On the target, one arginine sits at the center of the site: Arg86, on a helix, with a positively charged side chain and a backbone that can also form hydrogen bonds. Its surroundings are mixed. Glu87 and Glu63 bring negative charge, Leu60, Ala61, Leu88 and Leu111 bring greasy surface, and Ser79 and Gln80 are polar. What should an antibody place against such a patch? The target is a CoA-binding domain-containing protein from Erysipelotrichales, and the sequence shown may be only one domain of it.

Target sequence: MKSIDILRDFKNFAVLGATIDEEKYGFKIVQRLCEIGKTVYPISPKYEEVNSLKAYKSLLAIERPIDVVVFVINKKFASQYIAEMRELGIGFAWMQPGTYDDNLINDIQSLGITPIKDCVLIVSKEL

The binder is an antibody Fv, a heavy and a light variable domain, with residues numbered sequentially along each chain.

Starting design: VH: DVQLQESGPSLVKPSQTLSLTCSVTGDSVTNKQWSWIRKFPGNRLEYMGYVATNGGTFYNPSLKSRISITRDTSKNQYYLDLNSVTTEDTATYYCANLRGTYWGQGTLVTVSA VL: DIVLTQSPATLSVTPGNSVSLSCRASQSVSSALHWYQQKSHESPRLLIKAASVRMSGIPSRFSGSGSGTDFTLSINSVETEDFGMYFCQQILSQNPTFGGGTKLEIK

A model of the two together, with the target as the first chain:
């Protein structure tokens, strides 16, 4: 499934690494997904709110469906969220540039999760 | 509302295969990940395994040579097969979704000659 | 496998008093830990997910805390309906193991 199809066809996105720092990709991606009409769940260990949206510390805290999880975090923090995706049955991991290596991609695939290696900011301009 | 119901024998002889069914209502068996858990005498819980939404399975390593979890989308059921049982497999068996938000009532299975 | 050790094994309490139940993991599970209650002749009931997130319909006297290897379930002002078994479960590994349980009983 192509990156653009994921952005076109799915509505519910969680963003790992969400932040209030407007210069960082974690803010820009939350904002962009909202601008293109997506339901967005910011995930942050420290912020209560990002882009005027309630932020969550865990995917498991979200009671509504999640279609895609966007990784804007260092790969060393990924394992918890991959386990949470497995428990919730979330099938797509959108991996921003710099957030993965071959081992992490293999781990994601071994759990039946499809990794998407692309940039939300670039792909969303093609909509 | 999702509901789960275990069914199967309450008594199984050693060396036989224990076969249990979980009937799922209120959702498709393909929409969630479904597990089997058992509680031994003495209140110890053991996670046995699950079937993922894509049909893949994961089994507790201690059971891997003996366990099979399958599903039937037309009947909206999933199943446990545990081969070569011994009296140590006497337990209450539960079906549940992987998240642990829906559980069956449990069925006691005694393994005895 | 990740081993979860619950303590104490049995906790006797007079209704109205508060208690804390411990779960220690053999390695870090981050916040990937659930708490269950199981009363006699009932199925397990999920109380707390993700270490600290109380499930809908669970009384506010239940709370969870901790991360990494050390987790606590707290019950403020225990009620008679709270007696039973309590289990922790980690969901970080592919084999989501349970702790051995704590029995909460009337003193």
């Amino acid at each position: 499934m192509k990156s653009i199809d994921i952005l076109r066809d799915f509505k519910n996105f969680a963003v790992l690494g969400a932040t209030i720092d407007e210069e960082k990709y974690g803010f820009k991606i939350v904002q962009r997904l909202c601008e293109i009409g997506k339901t967005v769940y910011p995930i942050s260990p420290k912020y209560e709110e990002v882009n005027s949206l309630k932020a969550y510390k865990s995917l498991l805290a979200i009671e509504r469906p999640i279609d895609v999880v966007v990784f804007v975090i260092n790969k060393k923090f990924a394992s918890q969220y991959i386990a949470e995706m497995r428990e919730l049955g979330i099938g797509f991991a959108w991996m921003q540039p710099g957030t993965y290596d071959d081992n992490l991609i293999n781990d994601i695939q071994s759990l039946g999760i499809t990794p998407i290696k692309d940039c939300v900011l670039i792909v969303s301009k093609e909509l | 509302d999702v509901q789960l119901q275990e069914s199967g024998p309450s008594l199984v002889k050693p060396s036989q295969t224990l076969s249990l069914t979980c009937s799922v209502t209120g959702d498709s068996v393909t929409n969630k990940q479904w597990s089997w858990i058992r509680k031994f005498p003495g209140n110890r819980l053991e996670y046995m395994g699950y079937v993922a939404t894509n049909g893949g399975t994961f089994y507790n390593p201690s059971l891997k040579s003996r366990i099979s979890i399958t599903r039937d989308t037309s009947k909206n059921q999933y199943y446990l097969d545990l081969n070569s049982v011994t009296t140590e497999d006497t337990a209450t068996y539960y079906c549940a979704n992987l998240r642990g938000t829906y559980w069956g009532q449990g069925t006691l299975v005694t393994v005895s000659a | 496998d990740i081993v979860l050790t619950q303590s104490p094994a049995t906790l006797s309490v007079t209704p109205g008093n508060s208690v804390s139940l411990s779960c220690r993991a053999s390695q870090s599970v981050s916040s990937a830990l659930h708490w269950y209650q199981q009363k006699s002749h009932e199925s397990p009931r999920l109380l707390i997910k993700a270490a600290s997130v109380r499930m809908s319909g669970i009384p506010s006297r239940f709370s969870g805390s901790g991360s990494g290897t050390d987790f606590t379930l707290s019950i403020n002002s225990v009620e008679t309906e709270d007696f039973g078994m309590y289990f922790c479960q980690q969901i970080l590994s592919q084999n989501p193991t349970f702790g051995g349980g704590t029995k909460l009983e009337i003193k």

All structures and outcomes here are computed by a structure prediction model; no assay has measured any of them.

In the starting design, the side chain of heavy Gln33 hydrogen-bonds to the backbone of Arg86, and heavy Tyr50 and Leu98 lie against the same residue. Light Ile91 and Ser93 reach it through their own backbones. Light His34 bonds to Glu87, and light Lys49 touches Leu60 and forms a salt bridge with Glu63.

Heavy Arg99, in the CDR-H3 loop, lies near target Glu87 and Leu88. What happens with R99Q, which keeps a long polar side chain but removes its charge? The trial gives a predicted gain, and Gln99 enters the parent sequence. The residue touches Glu87 and Leu88 both before and after, so the listed contacts do not explain the improvement. They show only that the positive charge is not needed to stay there.

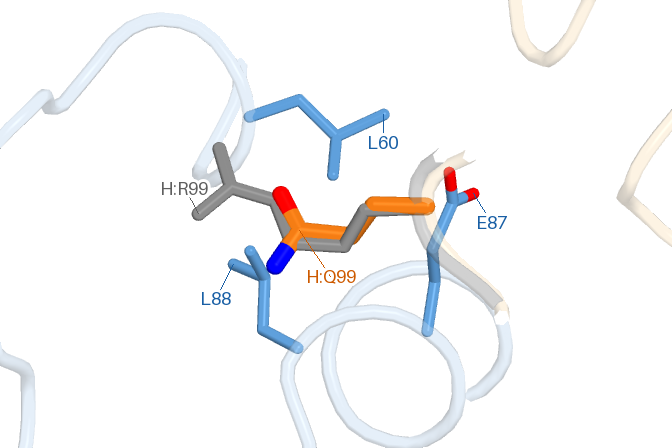
Heavy R99Q near target residues Leu60, Glu87 and Leu88, with the old side chain in gray, the new one in orange and the target's residues in blue. Each close-up shows one of several predicted models, with close polar atoms joined by dashes; the description keeps to bonds found in a majority of the models.

Now take two substitutions together: heavy Q99G + light K49V. One strips the CDR-H3 position to a bare glycine; the other replaces a charged framework lysine with a small greasy valine. Does the interface suffer? The pair is predicted to strengthen binding, and both changes are carried forward. Gly99 keeps only a faint contact with Glu87. Val49 gives up the salt bridge to Glu63 and the hydrogen bond to Leu60's backbone, but still rests against Leu60. Elsewhere, light Ser30 and Ser31 gain hydrogen bonds to Gln80, and light Leu92 gains one from its backbone to Arg86. A valine beside a leucine is a sensible greasy match, which may help, but the trial cannot divide the credit between the two changes.

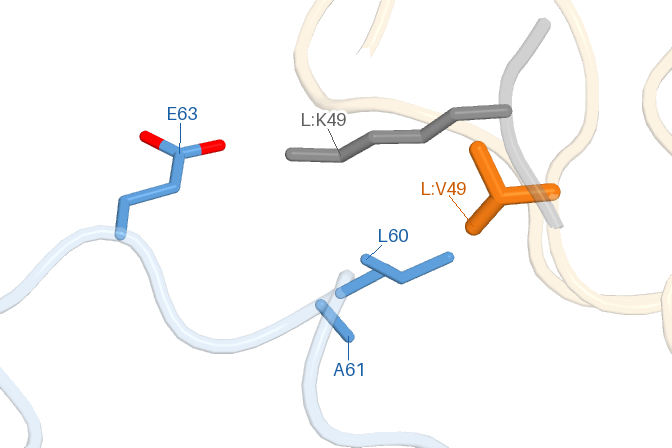
Light K49V near target residues Leu60, Ala61 and Glu63.

Can the light chain take a larger residue in CDR-L1 and a stiffer one in CDR-L3, as in A32L + L92P? The prediction is a large loss, and the parent sequence stays as it is. In the parent, Ala32 makes slight contact with Gln80, while Leu92 lies against Ser79 and bonds through its backbone to Arg86. The model does not settle on a reliable placement for the variant, so its new contacts cannot be read. Proline lacks the backbone N–H of other residues, which may matter in a loop that bonds through its backbone, though the pair leaves the cause open.

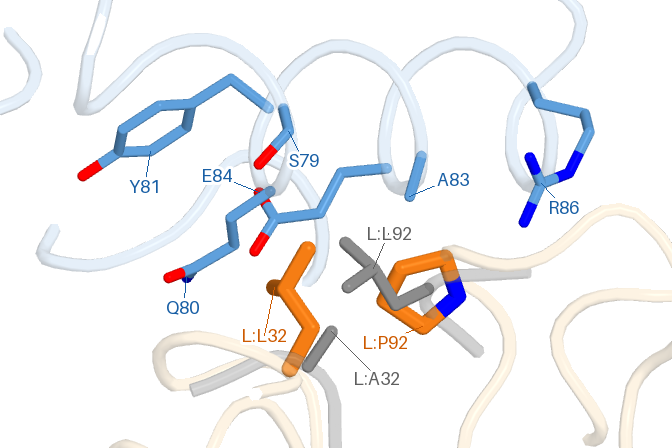
Light A32L and L92P, laid onto the earlier design's pose, near target residues Ser79, Gln80, Tyr81, Ala83, Glu84 and Arg86.

Heavy Leu98 is a greasy CDR-H3 residue resting on Arg86 and Glu87. Is its bulk essential, or will the polar L98N do? The trial shows almost no predicted change, and the parent sequence keeps Leu98. Asn98 has much weaker contact with both target residues, and light Ser30 loses its bond to Gln80. In partial exchange, light Met55 and Ser56 engage Glu63, and light Ile91 reaches Glu84. These new contacts may offset the lost ones.

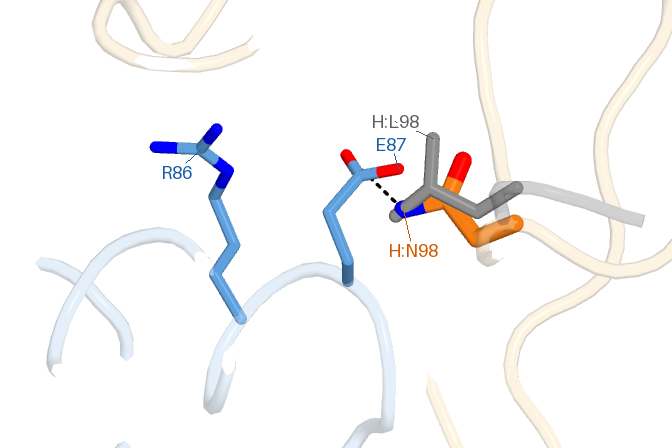
Heavy L98N near target residues Arg86 and Glu87.

What if heavy Gln33, in CDR-H1, becomes a longer, charged residue through Q33R? This single substitution brings a large predicted loss and is not kept. Yet Arg33 still hydrogen-bonds to the backbone of Arg86, just as Gln33 does. The surviving bond therefore does not explain the result; a plausible inference is that a second positive charge is unwelcome so close to Arg86.

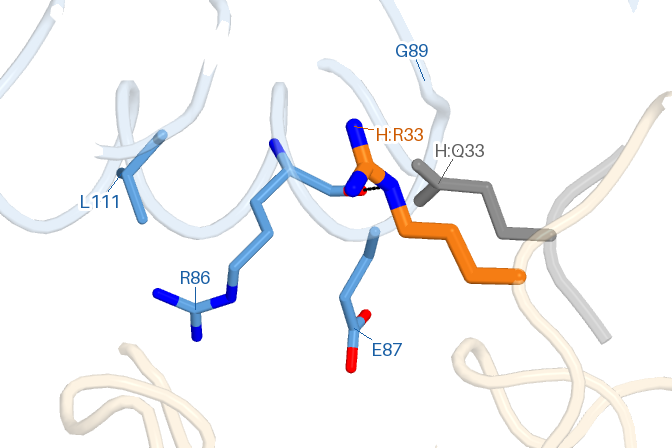
Heavy Q33R near target residues Arg86, Glu87, Gly89 and Leu111.

Consider heavy T53E + light L92V. Thr53, in CDR-H2, has no steady contact with the target, while Leu92 touches Ser79 and bonds to Arg86 through its backbone. Is a new acid at the edge, with a slightly shorter greasy residue in CDR-L3, acceptable? It is predicted to weaken binding greatly, so the parent sequence is unchanged. The variant has no dependable predicted pose, and nothing here separates the effect of the acid from that of the trimmed leucine.

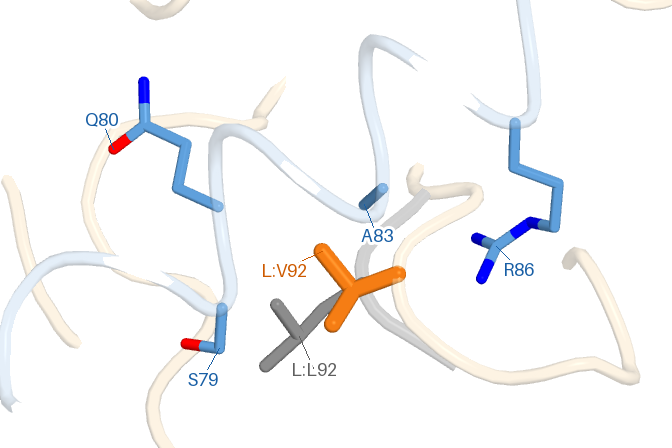
Light L92V, laid onto the earlier design's pose, near target residues Ser79, Gln80, Ala83 and Arg86.

Would a big aromatic ring find something to hold in CDR-L2, where A50W replaces a small alanine? No: the trial predicts a large loss, and Ala50 remains. In the parent it only grazes Ser58 and Glu84. The model cannot place the tryptophan variant with confidence, but the jump in size suggests that the space is too tight for it.

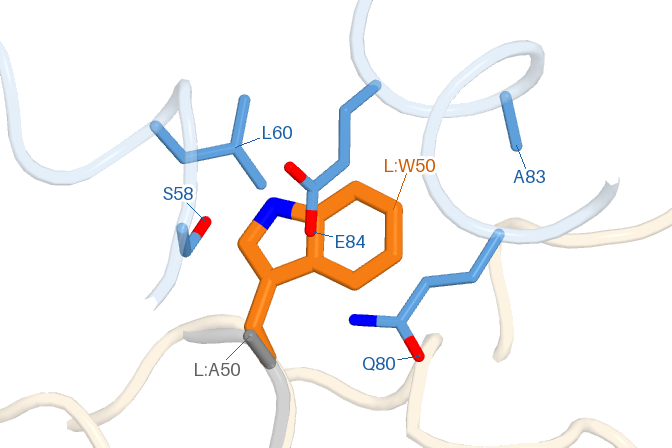
Light A50W, laid onto the earlier design's pose, near target residues Ser58, Leu60, Gln80, Ala83 and Glu84.

Return to heavy Thr53, this time alone, with T53V. Does swapping a hydroxyl for a methyl group matter? The prediction hardly moves, and the parent sequence keeps threonine. Neither residue holds a steady contact with the target, which fits a position where this small change has little to act on.

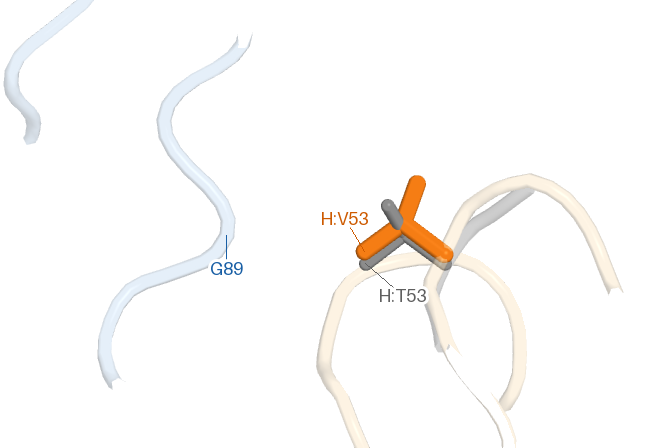
Heavy T53V near target residue Gly89.

How about heavy L98T + light S93D, which shortens a greasy CDR-H3 residue and adds an acid to CDR-L3? The pair carries a large predicted loss and is set aside. Thr98 keeps Glu87 but loses Arg86, and Asp93 loses the backbone hydrogen bond that Ser93 makes to Arg86, keeping only slight contact. An acid near an arginine might seem attractive, yet it does not rescue this pair. Since L98N also weakens the contact with Arg86 at little predicted cost, S93D falls under suspicion, but no trial isolates it.

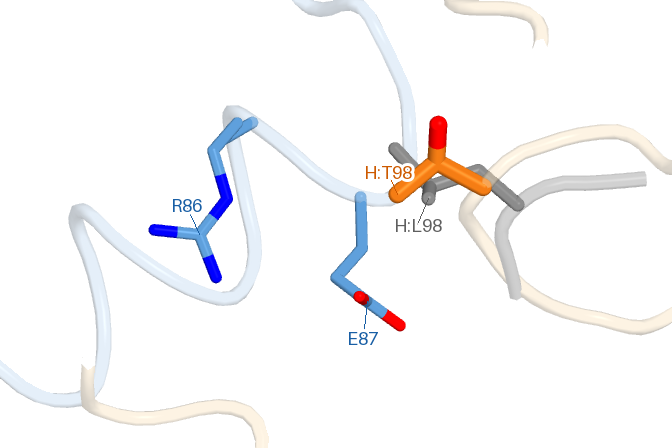
Heavy L98T near target residues Arg86 and Glu87.

Can a histidine in CDR-H2 earn a contact that threonine lacks, while the light framework turns more polar, as in heavy T53H + light V49T? The contact appears, but the trial still predicts a large loss, and the parent sequence stands. His53 touches Gly89 and hydrogen-bonds to its backbone, and Thr49 still rests on Leu60. Meanwhile, light His34 loses its bond to Glu87 and light Leu92 its backbone bond to Arg86. Threonine is more polar than valine, perhaps a poorer match for Leu60, but the two effects cannot be separated.

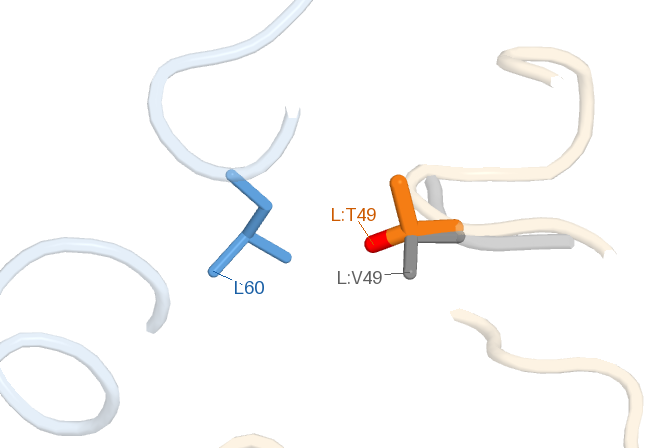
Light V49T near target residue Leu60.

Are two aromatic rings at the light chain's edge, S30Y + V53F, a way to cover more surface? They are predicted to weaken binding by a wide margin, and neither is retained. The parent's Ser30 hydrogen-bonds to Gln80, and Val53 lightly touches Lys57, Ser58 and Ala61. No trustworthy pose emerges for the variant. Both new side chains are much larger, so crowding is a fair guess, without showing which one is at fault.

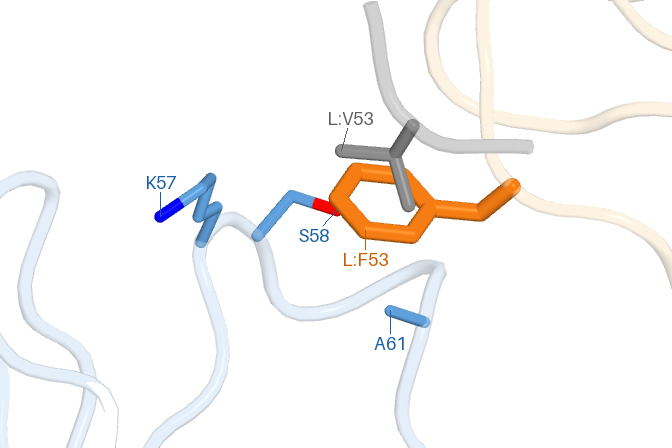
Light V53F near target residues Lys57, Ser58 and Ala61.

How sensitive is CDR-L3 to greasy residues of similar size, as in I91L + L92V? Very, it seems: the prediction is a large loss, and the parent sequence is kept. Ile91 normally touches Ala83 and Glu87, Leu92 touches Ser79, and both bond to Arg86 through their backbones. The variant's placement is too uncertain to show which of these survive. Greasiness alone is evidently not enough, and shape may matter.

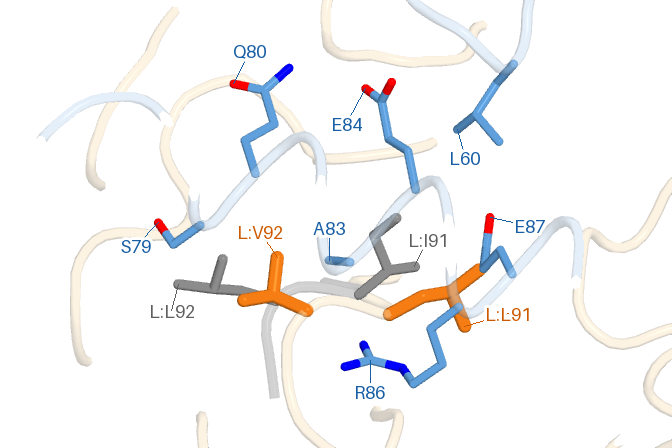
Light I91L and L92V, laid onto the earlier design's pose, near target residues Leu60, Ser79, Gln80, Ala83, Glu84, Arg86 and Glu87.

Light V49K + L92V restores the framework lysine of the starting design and shortens Leu92. Does the lysine's old reach help? The trial predicts a large loss, so Val49 and Leu92 stay. Lys49 does regain its hydrogen bond to the backbone of Leu60, but no salt bridge to Glu63 is seen. Val92 loses Ser79 and the backbone bond to Arg86, and light Ser30 and Ser31 lose Gln80. Heavy Tyr50 and light Gln94 pick up contacts with Arg86, evidently without making up the difference.

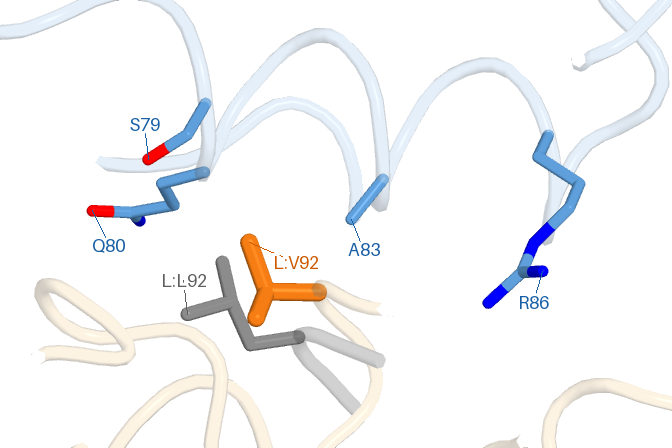
Light L92V near target residues Ser79, Gln80, Ala83 and Arg86.

What becomes of the center of the light-chain surface under H34N + I91K, with a smaller polar residue in CDR-L1 and a charged one in CDR-L3? Another large predicted loss follows, and the parent sequence is untouched. His34 bonds to Glu87 in the parent, and Ile91 lies against Ala83 and Glu87. The new arrangement cannot be modelled reliably. Lysine puts a positive charge near Arg86, a likely handicap, but the histidine's share is unknown.

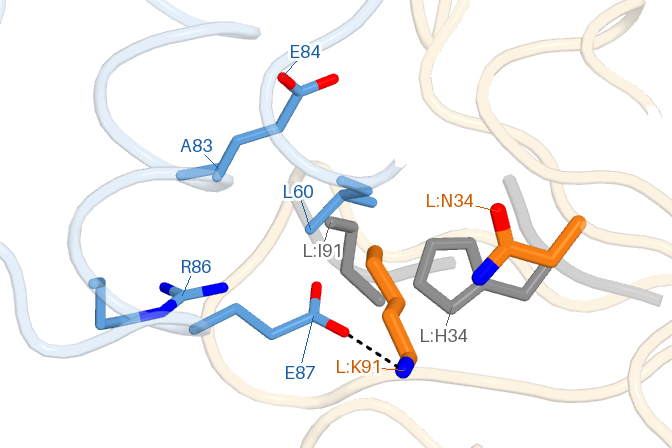
Light H34N and I91K near target residues Leu60, Ala83, Glu84, Arg86 and Glu87.

Light A32L now stands alone. Is the larger greasy residue tolerable without a proline nearby? It is not: the substitution by itself brings a large predicted loss, and Ala32 stays. Leu32 does gain contact with Ser79 and Ile82. However, light Ser31 loses its backbone bond to Gln80, and Leu92 loses Ser79. The added bulk probably displaces neighbors that were already well placed.

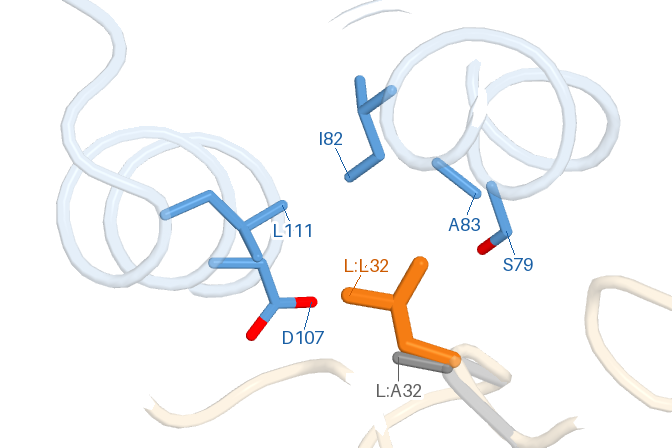
Light A32L, with the old binder laid onto the new pose, near target residues Ser79, Ile82, Ala83, Asp107 and Leu111.

Finally for CDR-H3 and CDR-L3 together, what does heavy G99Q + light Q94M do, bringing back the earlier glutamine and exchanging another for a greasy, flexible methionine? The pair yields a predicted gain and becomes the parent sequence. Gln99 now touches Leu60, where Gly99 had only a slight contact with Glu87. Met94 keeps Leu111 and adds Arg86, while Leu92 loses its backbone bond to Arg86. Methionine's greasy length suits Leu111, a likely contribution, though the two substitutions are not tested apart.

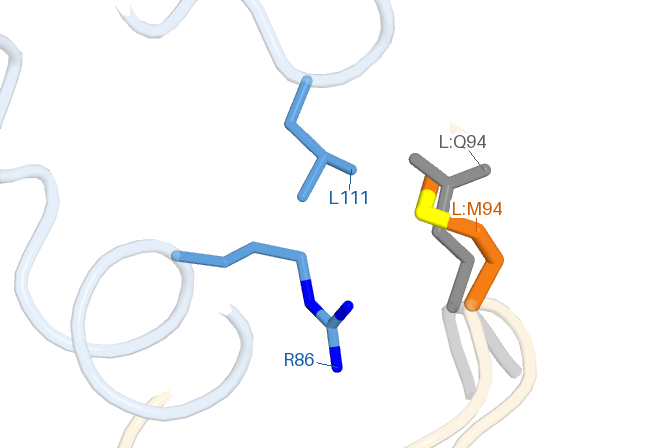
Light Q94M near target residues Arg86 and Leu111.

The best design overall is this last parent sequence, predicted to bind far better than the starting design. It differs from the start by heavy R99Q and light K49V and Q94M.

Best design: VH: DVQLQESGPSLVKPSQTLSLTCSVTGDSVTNKQWSWIRKFPGNRLEYMGYVATNGGTFYNPSLKSRISITRDTSKNQYYLDLNSVTTEDTATYYCANLQGTYWGQGTLVTVSA VL: DIVLTQSPATLSVTPGNSVSLSCRASQSVSSALHWYQQKSHESPRLLIVAASVRMSGIPSRFSGSGSGTDFTLSINSVETEDFGMYFCQQILSMNPTFGGGTKLEIK

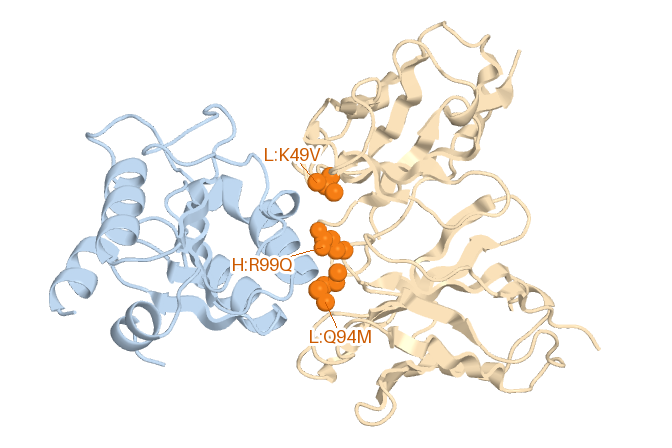
The whole final complex, with the target in pale blue, the binder in pale orange and the side chains that differ from the start as orange spheres.

What does this target want from a binder? The predictions favor a light chain that surrounds Arg86 closely. Ile91 and Ser93 bond to it through their backbones, so CDR-L3 is best left nearly intact: substitutions at 91, 92 and 93 all accompany large predicted losses, though always in pairs. Position 94 is the exception, where a greasy methionine comes with a gain. Light 32 should stay small, as A32L fails alone, and so should light 50, where tryptophan fails alone. Light 49 looks best as a greasy valine against Leu60, and light His34 is worth keeping for Glu87; both lessons rest on paired substitutions. Small serines at light 30 and 31 suit Gln80.

On the heavy chain, position 33 needs an uncharged polar side chain such as glutamine, since arginine there is costly even with its hydrogen bond intact. Position 99 does well without a charge, and position 98 tolerates asparagine, though leucine makes the fuller contact. Position 53 matters little when threonine becomes valine, while its larger or charged replacements appear only in losing pairs. Above all, the predictions advise against extra positive charge beside Arg86 and against bulk in the tight light-chain positions. They also warn that a newly gained contact does not guarantee a better interface. Whether any of these designs truly binds remains unknown.